# A nanobody against a conserved archaeal protein

A helix-borne tryptophan, with phenylalanine and histidine neighbors, marked this site on a conserved protein from Sulfolobus acidocaldarius.

Target sequence: MIRFTVCKDFPSHIKNQVWQIASDVKRMTEFWRGIKELNVVKNGDFYEGSVHFAFPASGKIRIEIENSLVRLVYLSGPMKGTQEISINETKLCSNWNVKLNFPYLLFERWIRDHFEQGARNALKRIVDSVQDSS

Starting nanobody: QVQLVESGGGLVQPGGSLRLSCAASRSVSSFLWVGWYRQAPGKERESVASHFLSDYIEYADSVKGRFTISRDNAKNTVYLQMNSLKPEDTAVYYCTTLEYDDDDTSWGQGTQVTVSS

Predicted starting complex, target first:
């Protein structure tokens, strides 16, 4: 089981711009580079479709968007579980709770490190994109 | 970013063999995953062989039993041994990797393999 949370701080006055970027499903692969393709369509209150990862695996995904929360639900492929992107006044956070399927379970420590570093980098890219555009 | 340089492509007759090499600018022991992809004219790029840490290896069904991926840590090189080559193996072959502490993949420039009479 891979469980971790990482956060990136930002000045409170840019919160709305940060969330606008972080919750934009169409731009997710610009910031989350561990995702190479995200082929989803909107179906009512959520998106669903397929995801292709940086390592050679793909699966089915559902994306649920709430007021201050985006939940990526991994339904099949290399893993099952959730990654949640959330925001408060000064932090953008990524919270992971996923279980790897065989054979990727054999490399769980290295895959956890890859996900954790990928999440830190993605949150930084999102915040920096708002700050650098000023 | 790791630099990858492929070599060993060329023209070969059906049933022949080639060995592709992929020289890396950093230690191959740091690769969470390394693989070979190929792209034939007018087709999408497809995975051919993947080598994970702990010697877990996957092959595309179309090359199983004919192709072998390997690493040589001392030479910082990844190999693809291609035996019993078929015309449908004709493509540009790319080496690609993901380091375990990175969230982006690196790609070589590719090497052409042509299998024809």
């Amino acid at each position: 089981m891979i469980r971790f949370t990482v956060c990136k701080d930002f000045p409170s006055h840019i919160k709305n711009q940060v969330w606008q970027i972080a919750s934009d499903v169409k731009r997710m692969t610009e910031f989350w580079r561990g995702i190479k393709e995200l082929n989803v369509v909107k179906n009512g209150d959520f998106y669903e479709g397929s995801v292709h990862f940086a390592f050679p695996a793909s699966g089915k995904i559902r994306i649920e968007i709430e007021n201050s929360l985006v939940r990526l639900v991994y339904l099949s492929g290399p893993m099952k579980g959730t990654q949640e992107i959330s925001i408060n006044e000064t932090k953008l956070c990524s919270n992971w709770n996923v279980k790897l399927n065989f054979p990727y379970l054999l490399f769980e420590r290295w895959i956890r490190d890859h996900f954790e570093q990928g999440a830190r980098n993605a949150l930084k890219r999102i915040v920096d994109s708002v700050q650098d555009s000023s | 970013q790791v630099q990858l340089v492929e070599s060993g492509g060329g023209l070969v007759q059906p049933g022949g063999s080639l060995r592709l090499s992929c020289a890396a600018s950093r230690s191959v022991s740091s690769f969470l995953w390394v693989g070979w992809y190929r792209q034939a004219p007018g087709k999408e790029r497809e995975s051919v062989a993947s080598h994970f840490l702990s010697d877990y290896i996957e092959y595309a069904d179309s090359v199983k039993g004919r192709f072998t991926i390997s690493r040589d840590n001392a030479k910082n090189t990844v190999y693809l041994q291609m035996n019993s080559l078929k015309p449908e193996d004709t493509a540009v072959y790319y080496c690609t990797t993901l380091e375990y502490d990175d969230d982006d993949t690196s790609w070589g420039q590719g090497t052409q393999v042509t299998v024809s009479s």

Numbering runs sequentially along each chain, without an antibody scheme. All structures and binding changes were computed, and none was checked by experiment.

Initially, the binder's CDR2 lay against the target's Phe107 and Trp110, while CDR3 reached past His114 toward Arg33, Lys36 and Arg125. Mutations always refer to the binder.

## 1. L53P/E99P/Y100R

With L53P/E99P/Y100R, predicted binding improved, and this mutant became the current lead. In CDR2, Pro53 kept leucine's contact with the target's Trp110 and added Phe107. In CDR3, Arg100 replaced tyrosine against Trp110, while position 99 still made no lasting contact. Prolines can stiffen loops, but no mutation could be credited individually.

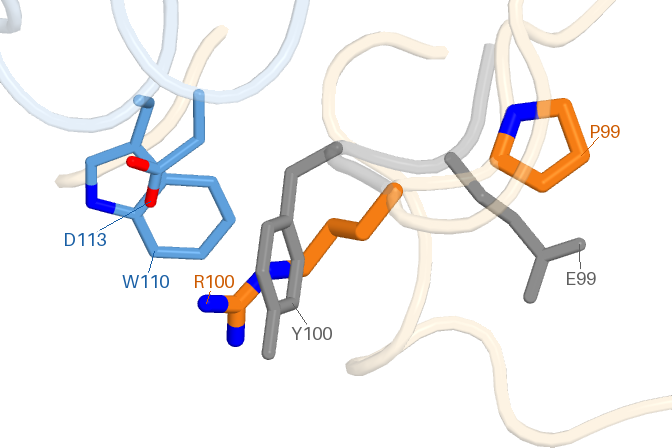
Y100R and E99P near target Trp110 and Asp113, with old side chains gray, new ones orange and target residues blue. Only one of the repeated predictions is pictured each time, with dashes for its possible hydrogen bonds; a bond that most other predictions lack is treated as absent in the text.

## 2. W33A/L98Y

When W33A/L98Y was modeled, the complex was severely destabilized, with no reliable placement. Trp33 in CDR1 had rested on the target's Pro56, and Leu98 in CDR3 against Ala54, Phe55 and His114. Losing one ring or crowding in another could have been responsible.

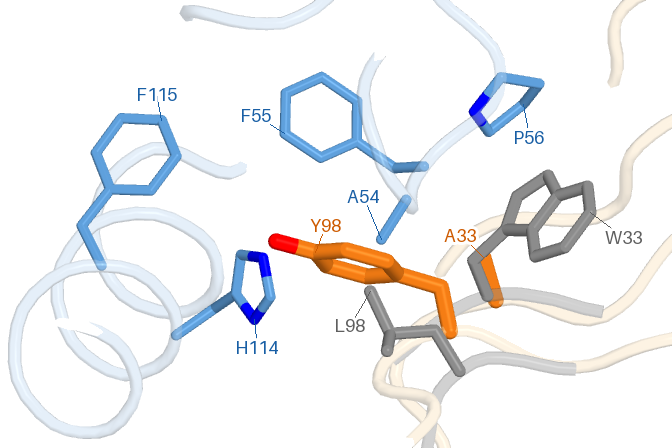
L98Y and W33A overlaid on the earlier pose, near target Ala54, Phe55, Pro56 and His114.

## 3. T105Y

T105Y reduced predicted binding. Like threonine, this CDR3 tyrosine touched the target's Ala54, and binder Trp107 now met Lys36. However, binder Asp103 lost its backbone hydrogen bond to Gly34, and Asp104 its salt bridge to Lys36, suggesting that the ring displaced the loop.

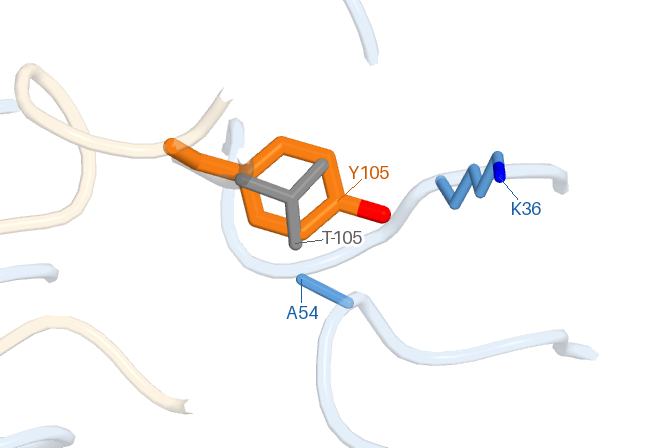
T105Y beside target Lys36 and Ala54.

## 4. S54V

S54V probably tightened binding, and was carried forward. This CDR2 serine had no persistent contact in the current lead, whereas valine reached the target's Phe107 and Trp110. A small hydrocarbon branch plausibly suited those rings better than a hydroxyl.

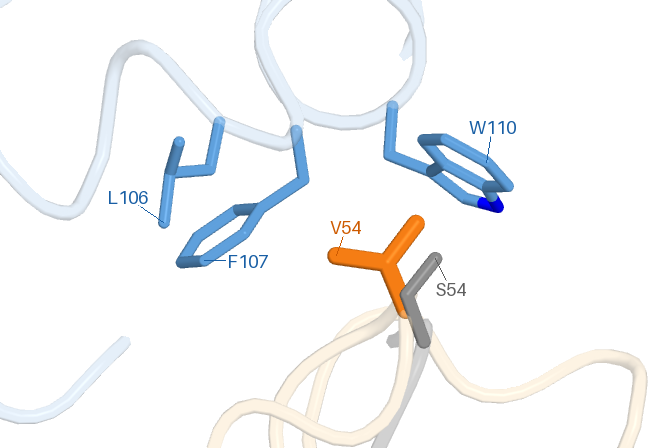
S54V near target Leu106, Phe107 and Trp110.

## 5. D103M

With D103M, computed binding weakened. Methionine lay along the target's Arg33, Gly34, His114 and Gly118, but gave up aspartate's salt bridge to Arg125 and the backbone bond to Gly34. Broader packing apparently could not replace these polar interactions.

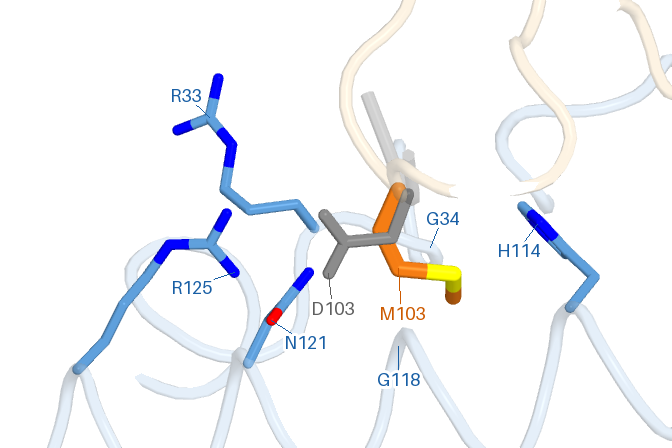
D103M among target Arg33, Gly34, His114 and Arg125.

## 6. Y56F/D103E

Modeling Y56F/D103E gave a less stable complex. Without its hydroxyl, CDR2 residue 56 kept the target's Pro103 but lost Phe107. Glu103 retained the Arg125 salt bridge and hydrogen-bonded to Asn121, yet the Gly34 backbone bond disappeared. Either conservative mutation could have carried the cost.

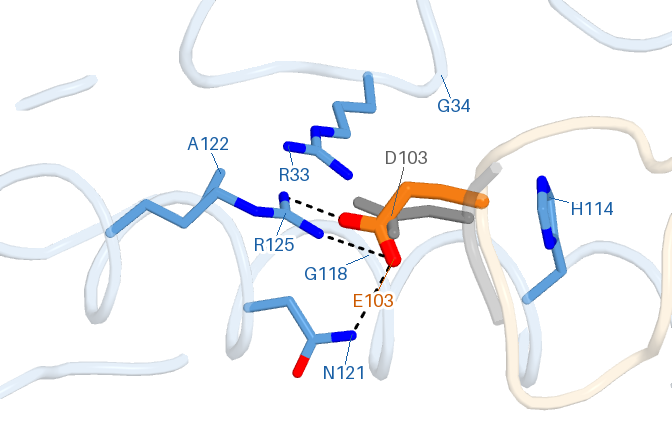
D103E near target Gly34, Asn121 and Arg125.

## 7. S50R/P53N

S50R/P53N sharply reduced predicted binding, leaving the pose uncertain. In CDR2, Ser50 had only grazed the target's Pro56, while Pro53 had nestled against Phe107 and Trp110. A bulky charge or a polar amide may have been unwelcome on this hydrophobic surface.

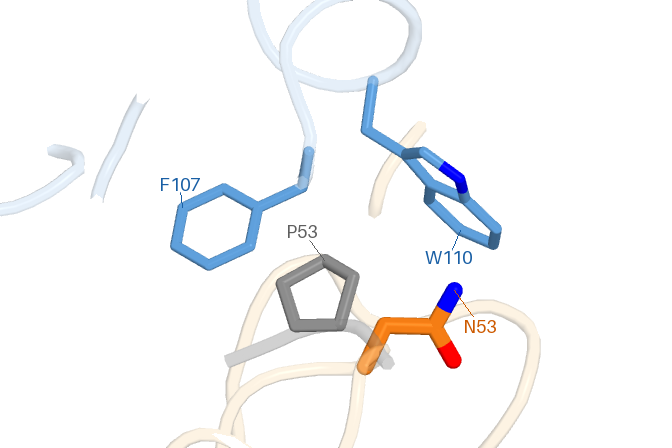
P53N beside target Phe107 and Trp110.

## 8. W33Y/D104E

W33Y/D104E probably strengthened binding, and became the current lead. Tyr33 preserved the ring contact with the target's Pro56. The longer Glu104 kept its salt bridge to Arg33 and exchanged Lys36 for Arg125, while binder Arg100 gained a backbone hydrogen bond with His114. Spanning the arginines may have helped, though neither mutation was tested alone.

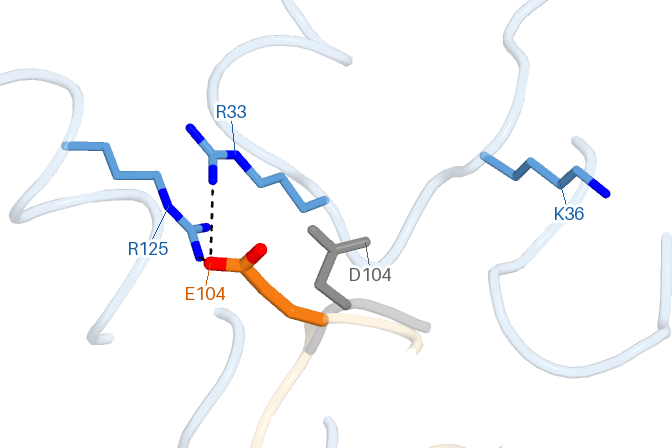
D104E among target Arg33, Lys36 and Arg125.

## 9. P53D/D101E/T105Y

With P53D/D101E/T105Y, predicted binding fell steeply, and no dependable pose emerged. Binder Asp101 and Thr105 had merely brushed the target's Gln117 and Ala54, respectively. A carboxylate replacing Pro53 against aromatic rings was a likely liability, and T105Y had already been unfavorable alone.

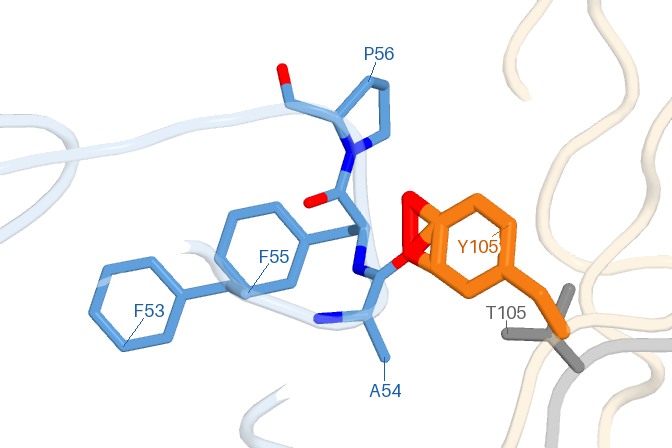
T105Y near target Ala54, Phe55 and Pro56.

## 10. F31R/D103N

When F31R/D103N was modeled, the complex was destabilized. In CDR1, Arg31 lost phenylalanine's faint contact with the target's Trp110. Neutral Asn103 stayed against Gly118 but relinquished Arg33, the Asn121 hydrogen bond and the Arg125 salt bridge. This echoed D103M, although F31R may have contributed.

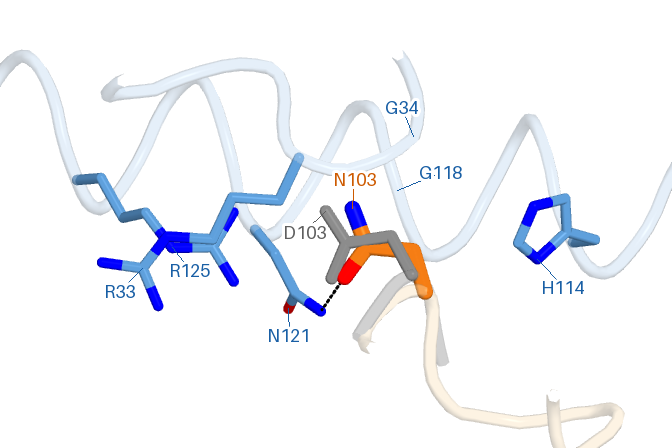
D103N near target Gly118, Asn121 and Arg125.

## 11. I57T/T105S

I57T/T105S improved predicted binding, and both mutations were kept. CDR2 residue 57 made no lasting contact before or after, and Ser105 skimmed the target's Ala54 as threonine had. Elsewhere, binder Pro99 gained a backbone hydrogen bond to His114, while Phe52 left Pro56. These contacts did not clearly explain the gain.

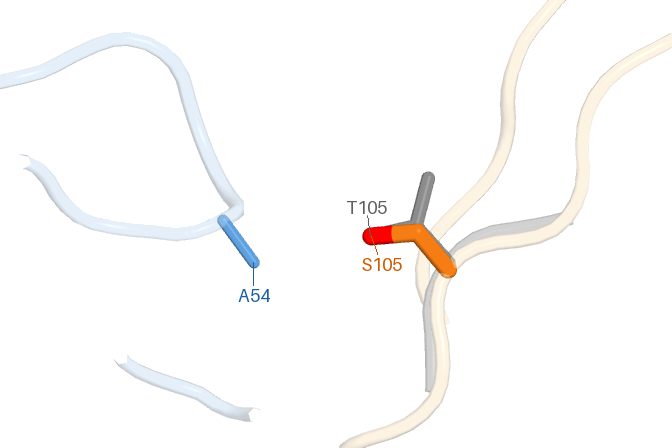
T105S beside target Ala54.

## 12. F52W

F52W probably left binding about as tight, so phenylalanine stayed. Either CDR2 ring met the target's Phe55, Tyr104 and Phe107. Binder Ser47 newly touched Pro56, and Tyr56 reached Leu106, without evident benefit. There seemed to be room for a larger aromatic, but no need.

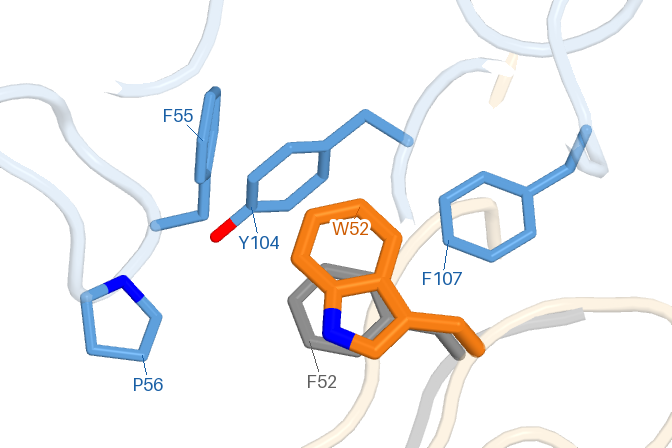
F52W among target Phe55, Tyr104 and Phe107.

## 13. P53R/L98Q

With P53R/L98Q, computed binding weakened greatly. Arg53 kept the target's Trp110 but lost Phe107, and Gln98 traded packing against Phe55 for a hydrogen bond to its backbone. Binder Leu32 also left Ile111, and the hydrogen bonds from Arg100 to His114 and Asp102 to Asn121 vanished. Adding polarity to this hydrophobic region appeared to unsettle its surroundings.

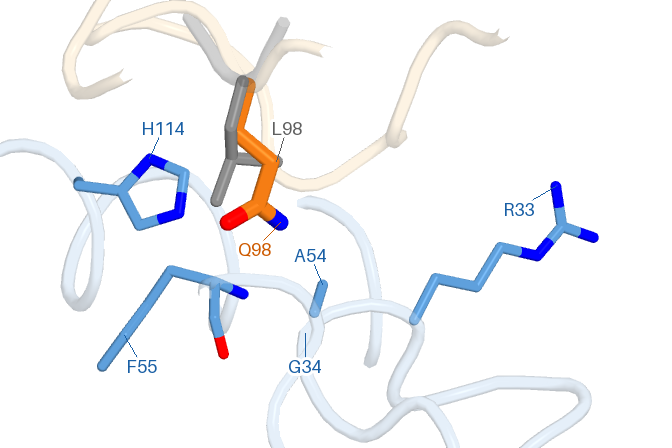
L98Q near target Ala54, Phe55 and His114.

## 14. L32Y

In the model, L32Y destabilized the complex. This CDR1 tyrosine retained leucine's contacts with the target's Trp110, Ile111 and His114 and added Phe55 and Phe107, while binder Ser47 reached Pro56. The contacts alone did not explain the decline; crowding or a buried hydroxyl might have.

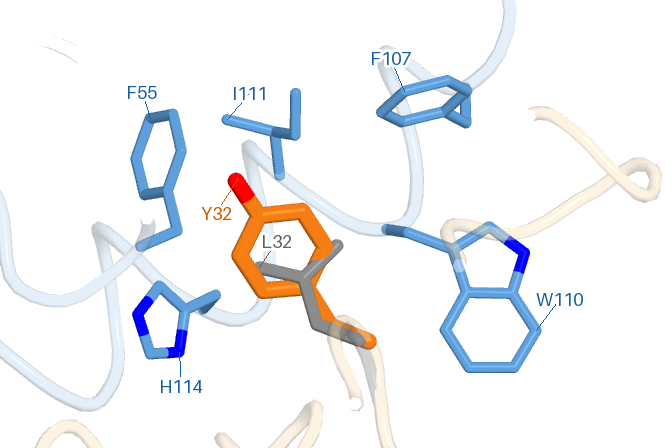
L32Y among target Phe55, Phe107, Trp110, Ile111 and His114.

## 15. P99F/E104Y

P99F/E104Y greatly reduced predicted binding. Phe99 only grazed the target's His114, losing proline's backbone hydrogen bond. Tyr104 stayed against Arg33 but could not form glutamate's salt bridges to Arg33 and Arg125. Binder Phe52 regained Pro56, while Leu32 lost Ile111. The missing polar anchors probably mattered.

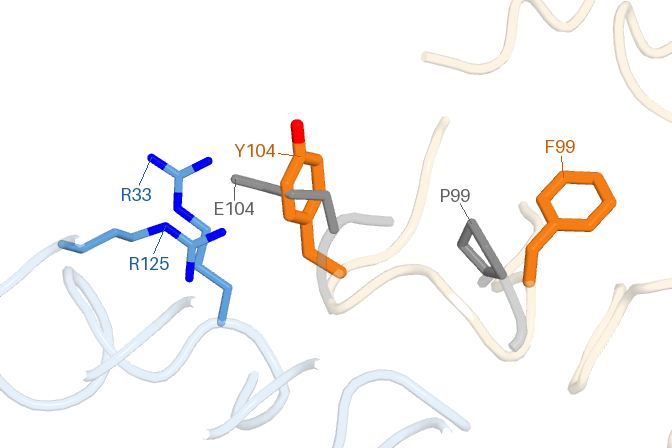
E104Y and P99F with target Arg33 and Arg125.

## What the predictions favored

Mutant 11 was best overall, with a confidently modeled interface and far stronger predicted binding than the start. It carried W33Y/L53P/S54V/I57T/E99P/Y100R/D104E/T105S.

Final sequence: QVQLVESGGGLVQPGGSLRLSCAASRSVSSFLYVGWYRQAPGKERESVASHFPVDYTEYADSVKGRFTISRDNAKNTVYLQMNSLKPEDTAVYYCTTLPRDDDESSWGQGTQVTVSS

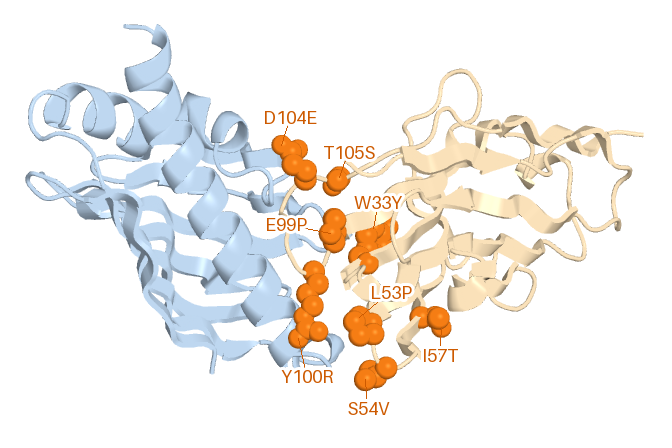
The final complex, with the target pale blue, the binder pale orange and mutated side chains as orange spheres.

Against the target's Phe55, Phe107, Trp110 and Ile111, the predictions favored compact nonpolar binder residues: Leu32, Pro53 and Leu98. Val54 also helped, although its contacts did not persist in the final model. Aromatics suited binder positions 33, 52 and 56, over the patch formed by the target's Phe55, Pro56, Pro103, Tyr104 and Phe107.

In CDR3, they favored polar anchors. The backbones of Pro99, Arg100 and Asp102 hydrogen-bonded to the target's His114, and Arg100 paired with Asp113. Asp103 engaged Asn121 and Arg125, while Glu104 bridged Arg33 and Arg125.

The changes to avoid were tyrosine at binder position 32 or 105 and methionine at 103. On evidence from combined mutations only, the predictions also disfavored polar residues at 53, replacing Leu98, and removing the charge at 104.